Side-chain substitutions in a nanobody designed against MutT

The target was the DNA mismatch repair protein MutT from Bacillota, possibly a single domain of it: MIINNKFIVNVEAAIYHKDKWLIIKRSELEEHAPGTYSLIGGKVEVIDKYENILEENLKREILEEVGIEVYNDIKYVQSRYFKIKDGTQVIDVIFLCKYKKGEPQPIDKGEVSSVHWMKLCDILENNKSPFYLKESLIEANKVKEGLRT

The starting nanobody, numbered sequentially rather than by an antibody scheme, was: QVQLQESGGGLVQAGGSLRLSCAASGRTLSDYNMGWFRQAPGKEREFVAAISSSGSSTKYVDSVKGRFTISRDNSKNTVYLEMNSLKPEDTAVYYCGALDKFFKFRVRREDYGYWGQGTQVTVSS

Predicted complex (target, then binder):
Amino acid sequence: MIINNKFIVNVEAAIYHKDKWLIIKRSELEEHAPGTYSLIGGKVEVIDKYENILEENLKREILEEVGIEVYNDIKYVQSRYFKIKDGTQVIDVIFLCKYKKGEPQPIDKGEVSSVHWMKLCDILENNKSPFYLKESLIEANKVKEGLRT
Amino acid sequence: QVQLQESGGGLVQAGGSLRLSCAASGRTLSDYNMGWFRQAPGKEREFVAAISSSGSSTKYVDSVKGRFTISRDNSKNTVYLEMNSLKPEDTAVYYCGALDKFFKFRVRREDYGYWGQGTQVTVSS
């Protein structure tokens, strides 16, 4: 039996500013999870660099989706494995990012309908927040608060 | 695995029209956002048009808006590109690409995981 060891790598940013987290609302026009809250993120692309590939891709996604910058001290939070419908294997890696500058706004409104700074409690209570978003932000908050490394 | 095959290319005079087809096999196109891209000699493959898996959303590069129309017929497992008012600048090999609908509906060539072999479109002045 041949085991498929190929993966798409996806990266997501849990971006904080003081006590708030940057949350996007997926466009109603998206085929997957329309109108739900999500982290900023996307697929890792091959670039002409050997180091910090995940962080470099993540900074690109942040700029392209919402037009802001984050500090370079980007910290690992957690990773997940899942398969999508066609059998494609995905490794999803969540990072903690500290907001640096820029006004967050949707760059492509067909992808992202709105962008919000939200307190953790409001995200956890909102019915637009999928379970996996809530879990990721709880873990990101632990990392931010120094409760784990 | 989805397999894609483009057809409908050819030689046409400026101002003319062509209709490209992209037929899929192995998987149903209803699971994929689909895009048309083109590559002129010495240039990188660039976005032309894209359509969501349900057909509810379309995107176009500015240079083709009003001239090109992307559509899909999921019952025939086929996506189309209707090209009108063709210009010499439209000369390129045209590729269709597939992006699983699980991922965000995007227009970068890097997001598309499956490609056809391409069909040549040549627009003479």

All structures and changes in binding described here were computed, not measured.

1. The model indicated that Phe105Leu, in the binder's CDR3, weakened the interface. Neither the starting design nor this variant could be placed reliably on the target, so no particular contact explained the loss. The starting design remained the baseline.

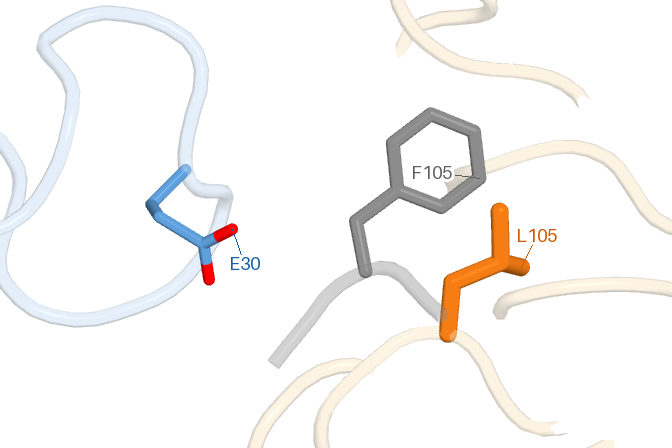
Phe105Leu beside target Glu30, with the old side chain in gray, the new one in orange and the target in blue. Throughout, dashed lines are the polar contacts of just the one model drawn; some don't hold up in repeat predictions, and the text doesn't count them.

2. Relative to the baseline, Lys104Phe/Phe105Leu made the predicted interaction weaker. The pair removed a positive charge from CDR3, but the binding geometry was still uncertain, and the effect of position 104 could not be separated. Neither substitution was kept.

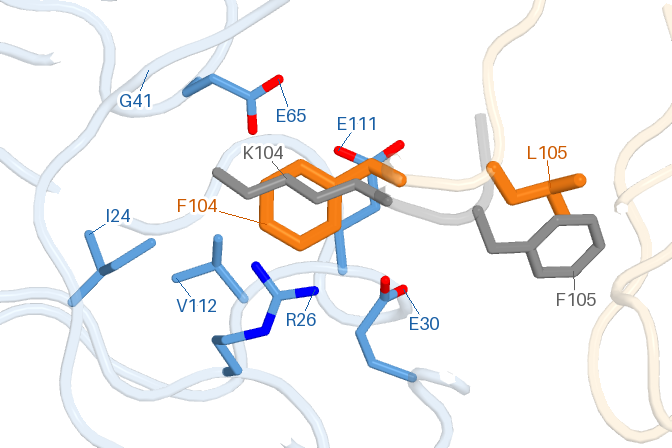
Lys104Phe/Phe105Leu among target residues including Arg26, Glu30, Glu65 and Glu111.

3. The binder was changed by Ser56Arg/Asp100His, and predicted binding was enhanced. A defined complex now emerged. In CDR2, Arg56 formed a salt bridge with target Glu31 and hydrogen bonds to the backbone of target Glu28 and Glu30. In CDR3, His100 rested against target Ile84 and Asp86. Adding a cation beside one acidic loop and removing an anion beside another could both have helped, although neither was tested alone. This variant became the baseline.

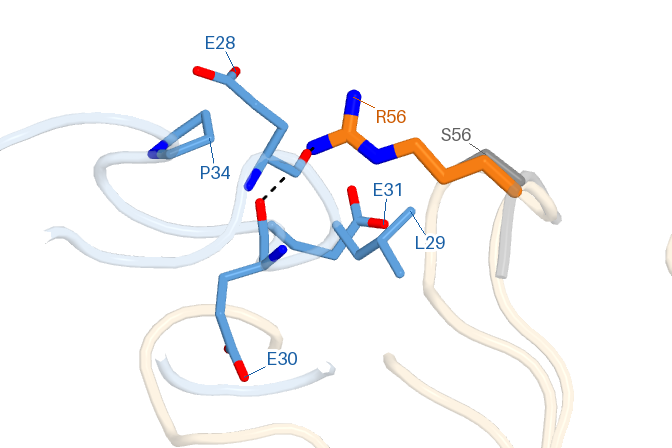
Ser56Arg with target Glu28, Leu29, Glu30, Glu31 and Pro34.

4. With Phe102Ile in CDR3, binding was expected to be compromised. Phe102 had lain against target His32, Phe82 and Ile84, whereas the variant had no dependable placement and was dropped. Isoleucine is also hydrophobic, which suggested that this partly aromatic patch preferred a broad, flat ring.

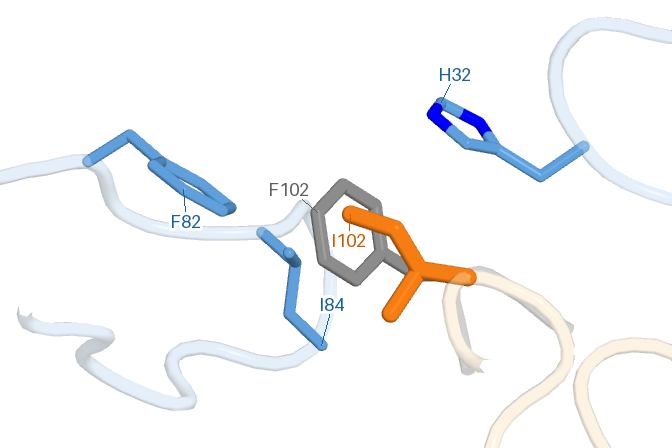
Phe102Ile with target His32, Phe82 and Ile84.

5. Predicted affinity for His100Arg/Phe103Gln was severely compromised. In the baseline, His100 met target Ile84 and Asp86, while Phe103 contacted target Ile8, Lys43, Ile84 and Val90. The variant lost its defined orientation and was discarded. Polar glutamine probably suited that largely nonpolar surface poorly, but Arg100 may have shared the blame.

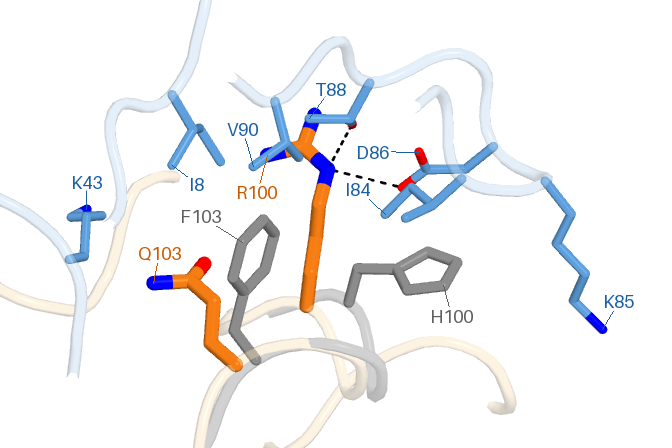
His100Arg/Phe103Gln among target residues including Ile8, Lys43, Ile84, Asp86 and Val90.

6. According to the model, Phe105Trp left the interface about as strong as before. Phe105 had only grazed target Glu30. Trp105 made a backbone hydrogen bond to it, and binder Lys104 gained contact with target Glu65. These additions brought no clear advantage, and phenylalanine stayed.

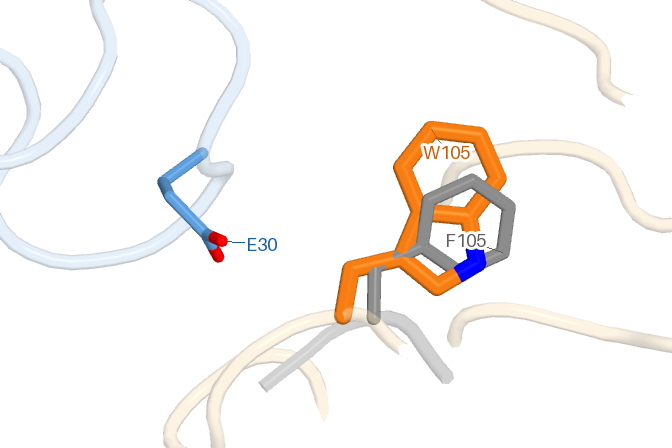
Phe105Trp beside target Glu30.

7. Compared with the baseline, Phe102Thr/Phe105Leu made the computed interaction much weaker. No reliable complex was obtained, and the pair was rejected. Small, polar threonine probably could not replace the ring against target His32, Phe82 and Ile84. However, Phe105Leu had been unfavorable alone in the starting design and may also have contributed.

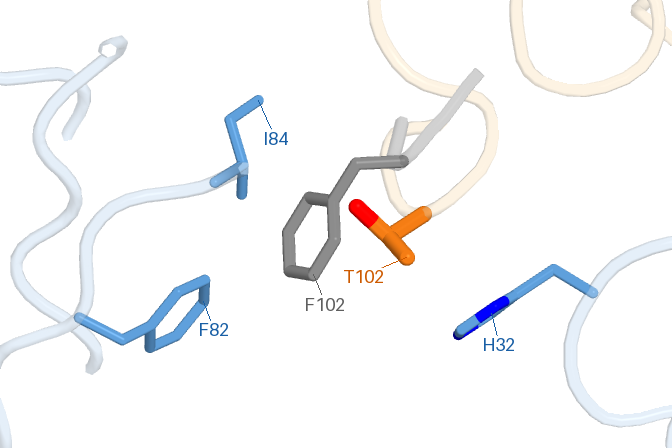
Phe102Thr with target His32, Phe82 and Ile84.

8. The binder received Lys104Leu, and modelled binding was impaired. Lys104 had formed a salt bridge with target Glu65 and a hydrogen bond to the backbone of target Gly41. A leucine side chain can make neither, which plausibly explained why the variant's placement became uncertain. Lysine was retained.

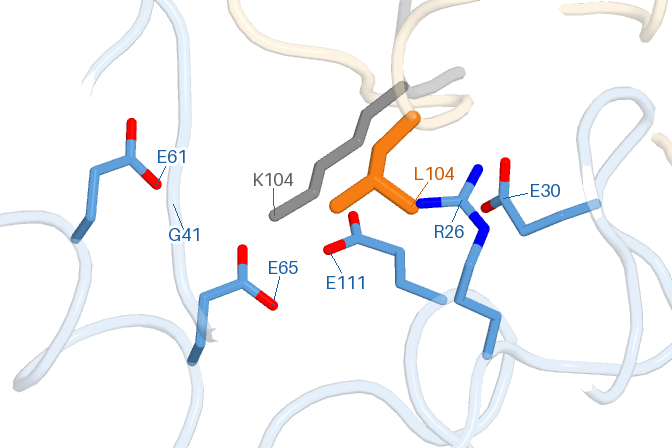
Lys104Leu among target residues including Arg26, Gly41, Glu65 and Glu111.

9. With Phe102Tyr, binding was expected to be essentially untouched. Tyrosine lay against target His32, Phe82 and Ile84, just as phenylalanine had. Set beside the isoleucine and threonine variants, this pointed to the aromatic ring as the useful feature, with the hydroxyl merely tolerated. The baseline did not change.

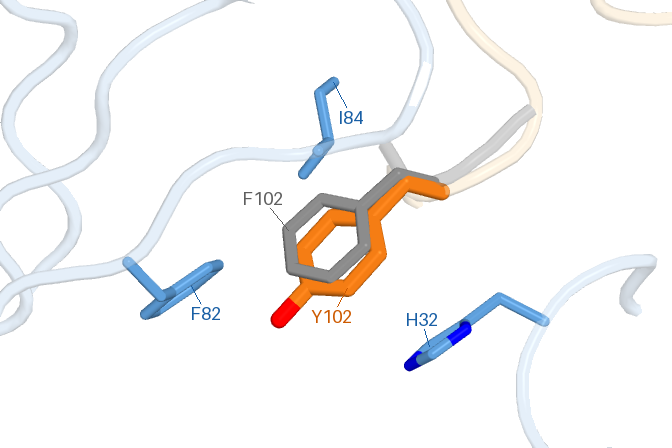
Phe102Tyr with target His32, Phe82 and Ile84.

10. Computed affinity for Ser53Leu, in CDR2, fell sharply. Ser53 had sat closely against target Glu31 and hydrogen-bonded to it. Leucine removed the hydroxyl and probably crowded the carboxylate with nonpolar bulk. The variant had no well-defined binding mode and was set aside.

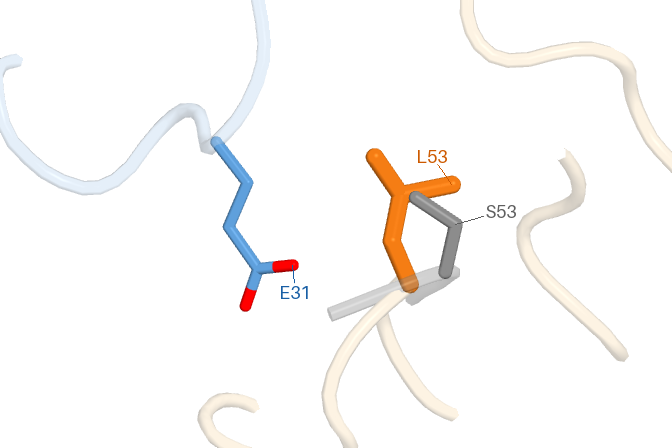
Ser53Leu beside target Glu31.

11. The model indicated that Glu110Gly, in CDR3, strengthened the interface. The glutamate had made no persistent contact, and glycine only brushed target Glu45. Binder Arg106, however, gained a hydrogen bond to the backbone of target Gly41 and contact with target Glu111. The benefit was probably indirect, arising from less negative charge near an acidic surface or from a more adaptable loop. The substitution was carried forward.

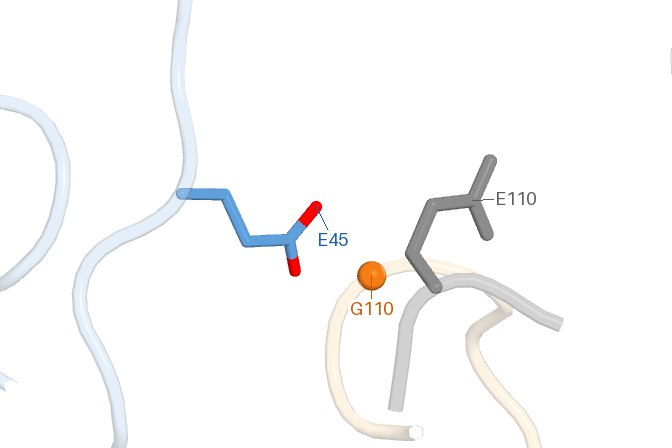
Binder Glu110Gly beside target Glu45.

12. Relative to the new baseline, Ser57Arg in CDR2 made the predicted interaction stronger. Serine had scarcely reached target Leu29. Arginine lay along target Leu29 and Gly110, hydrogen-bonded to the latter's backbone, and formed salt bridges with target Glu30 and Asp108. Its reach and charge apparently outweighed the loss of the newly gained Arg106 contacts and of a backbone hydrogen bond from binder Phe105 to target Glu30. Arg57 joined the baseline.

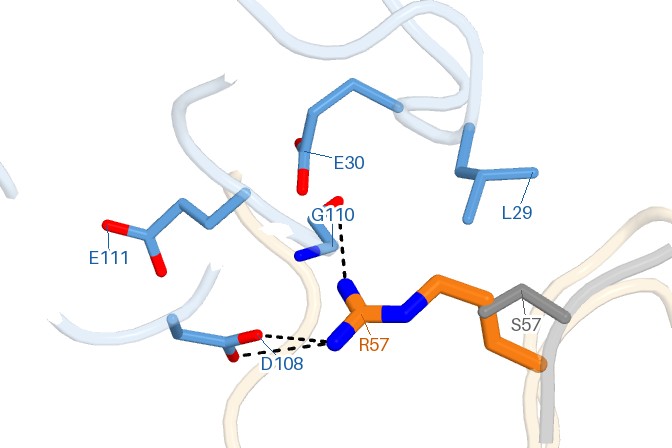
Ser57Arg with target Leu29, Glu30, Asp108, Gly110 and Glu111.

13. The binder was changed by Lys104Phe, and the predicted result was impaired binding. The ring settled against target Arg26, Glu30 and Glu111 and removed a like-charge approach to Arg26, but gave up the bonds to target Gly41 and Glu65. Binder Ser52 and Ser54 also lost hydrogen bonds to target Glu31, and Arg57 lost its bridge to target Asp108. New contacts from binder Phe105, Arg106 and Arg108 apparently did not compensate, and lysine stayed.

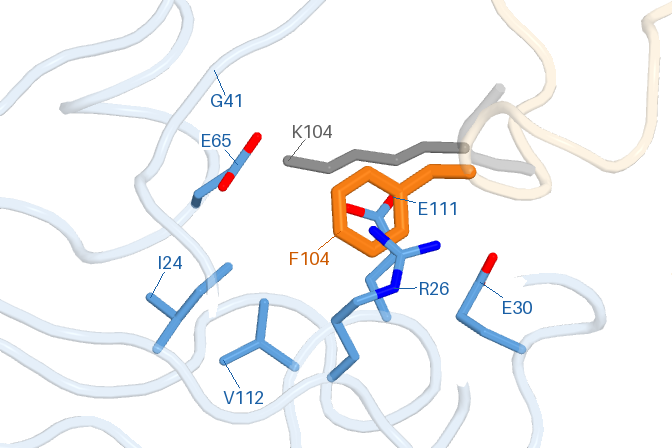
Lys104Phe among target residues including Arg26, Glu30, Gly41, Glu65 and Glu111.

14. With Asp111Ala in CDR3, binding was expected to improve. Both residues hydrogen-bonded through their backbone to target Lys43, but aspartate had also held a negative charge near target Glu45. Alanine presumably relieved that repulsion. Binder Arg108 gained a salt bridge with target Glu61, binder Arg106 no longer lay close to the like charge of target Arg60, and binder Lys104 lost contact with target Glu111. The variant became the baseline.

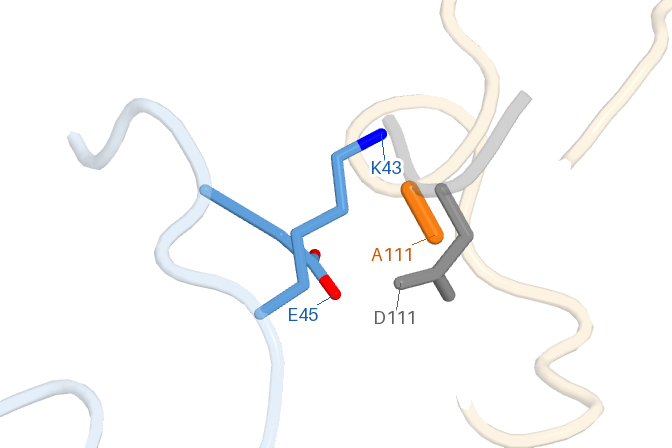
Binder Asp111Ala with target Lys43 and Glu45.

15. Modelled affinity for Phe103Val was compromised. Valine still touched target Ile8 and Lys43 but no longer reached Ile84, suggesting that it was too small to span the patch. Contacts around target Asp86 also shifted. Binder His100 gained hydrogen bonds to it and to target Thr88, but binder Arg27 and Tyr32 lost contacts with it, and binder Asp31 brought a like charge close. Phe103 was retained.

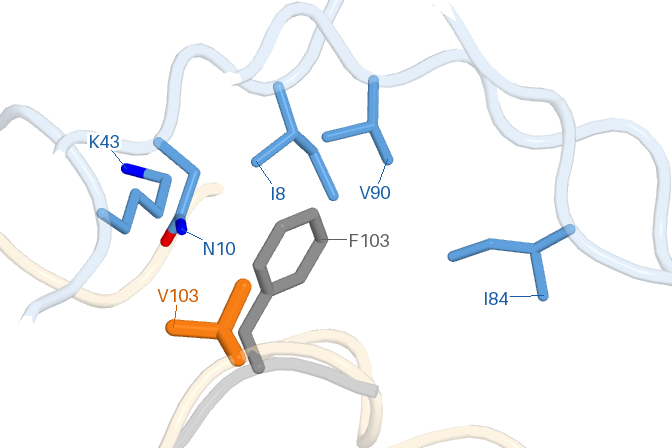
Phe103Val with target Ile8, Asn10, Lys43, Ile84 and Val90.

16. In the model, Lys104Phe/Arg106Lys weakened the interface. Phe104 again exchanged the bonds to target Gly41 and Glu65 for packing. Lys106 kept salt bridges with target Glu61, Glu65 and Glu111 but missed Glu64, which arginine's broader charged group had reached. Binder Phe103 also lost contact with target Ile84, while Phe105 gained a backbone hydrogen bond to target Glu30. Since Lys104Phe had been unfavorable alone, any cost of Arg106Lys remained unresolved. Neither was kept.

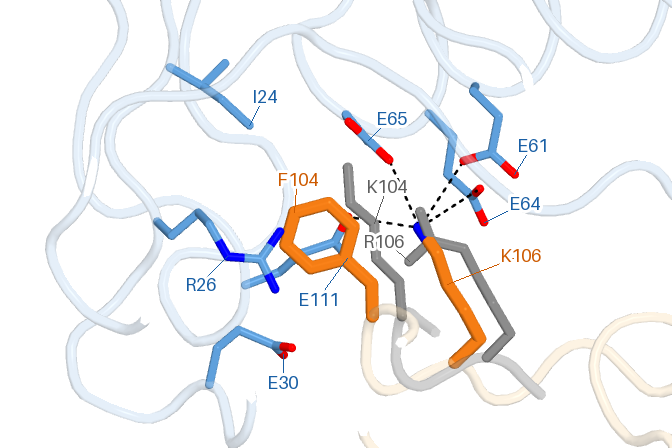
Lys104Phe/Arg106Lys among target residues including Arg26, Glu61, Glu64, Glu65 and Glu111.

17. Against the baseline, Arg109Pro made the predicted interaction neither appreciably stronger nor weaker. Neither residue at this CDR3 position engaged the target consistently, which probably explained the tolerance for so different a side chain. Arginine was left in place.

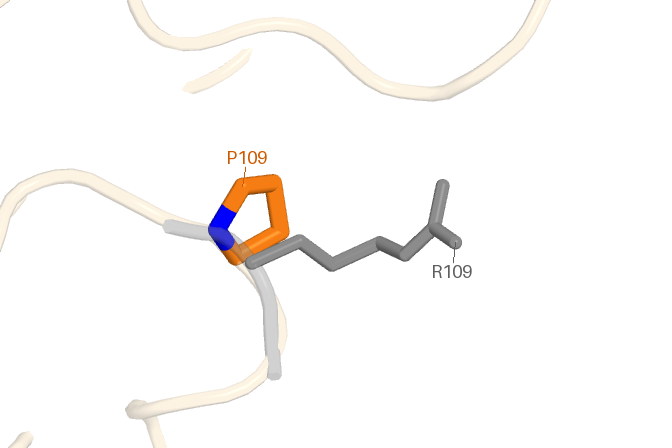
Arg109Pro, with no target residue near enough to be drawn.

The best design was variant 14, which carried Ser56Arg/Ser57Arg/Asp100His/Glu110Gly/Asp111Ala. Its interface was modelled with confidence, and its predicted binding was far better than that of the starting design. Its sequence was: QVQLQESGGGLVQAGGSLRLSCAASGRTLSDYNMGWFRQAPGKEREFVAAISSSGRRTKYVDSVKGRFTISRDNSKNTVYLEMNSLKPEDTAVYYCGALHKFFKFRVRRGAYGYWGQGTQVTVSS

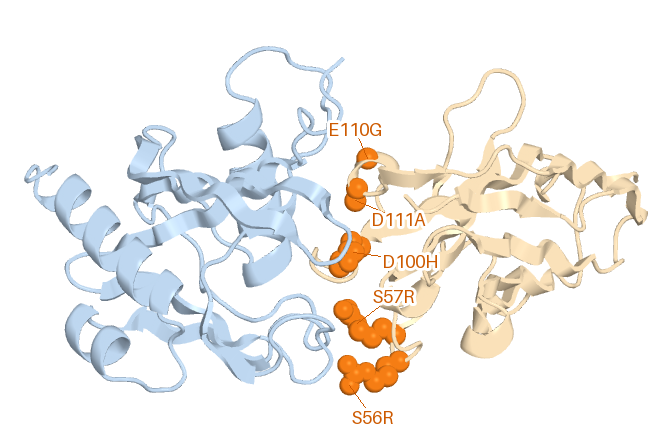
The final complex, with the target in pale blue, the binder in pale orange and the substituted side chains as orange spheres.

Overall, the predictions favored aromatic packing flanked by positive charges that could reach the target's carboxylates. In CDR2, this meant arginines at 56 and 57 and Lys59, which together paired with target Glu30, Glu31 and Asp108, and serines at 52 to 54 hydrogen-bonding to target Glu31. In CDR3, Lys104 engaged target Gly41 and Glu65, while Arg106 and Arg108 bridged to the target helix bearing Glu61, Glu64 and Glu65. The patch around target Ile84 was best served by phenylalanine or tyrosine at binder position 102 and phenylalanine at 103, with binder His100, Arg27 and Tyr32 meeting neighboring target Asp86. Small, neutral residues were preferred to acids at binder positions 110 and 111, whereas 109 tolerated proline and 105 tolerated tryptophan. The predictions argued against nonpolar bulk at 53, smaller nonaromatic residues at 102, 103 or 105, a hydrophobic replacement for Lys104, and negative charge close to the target's acidic side chains.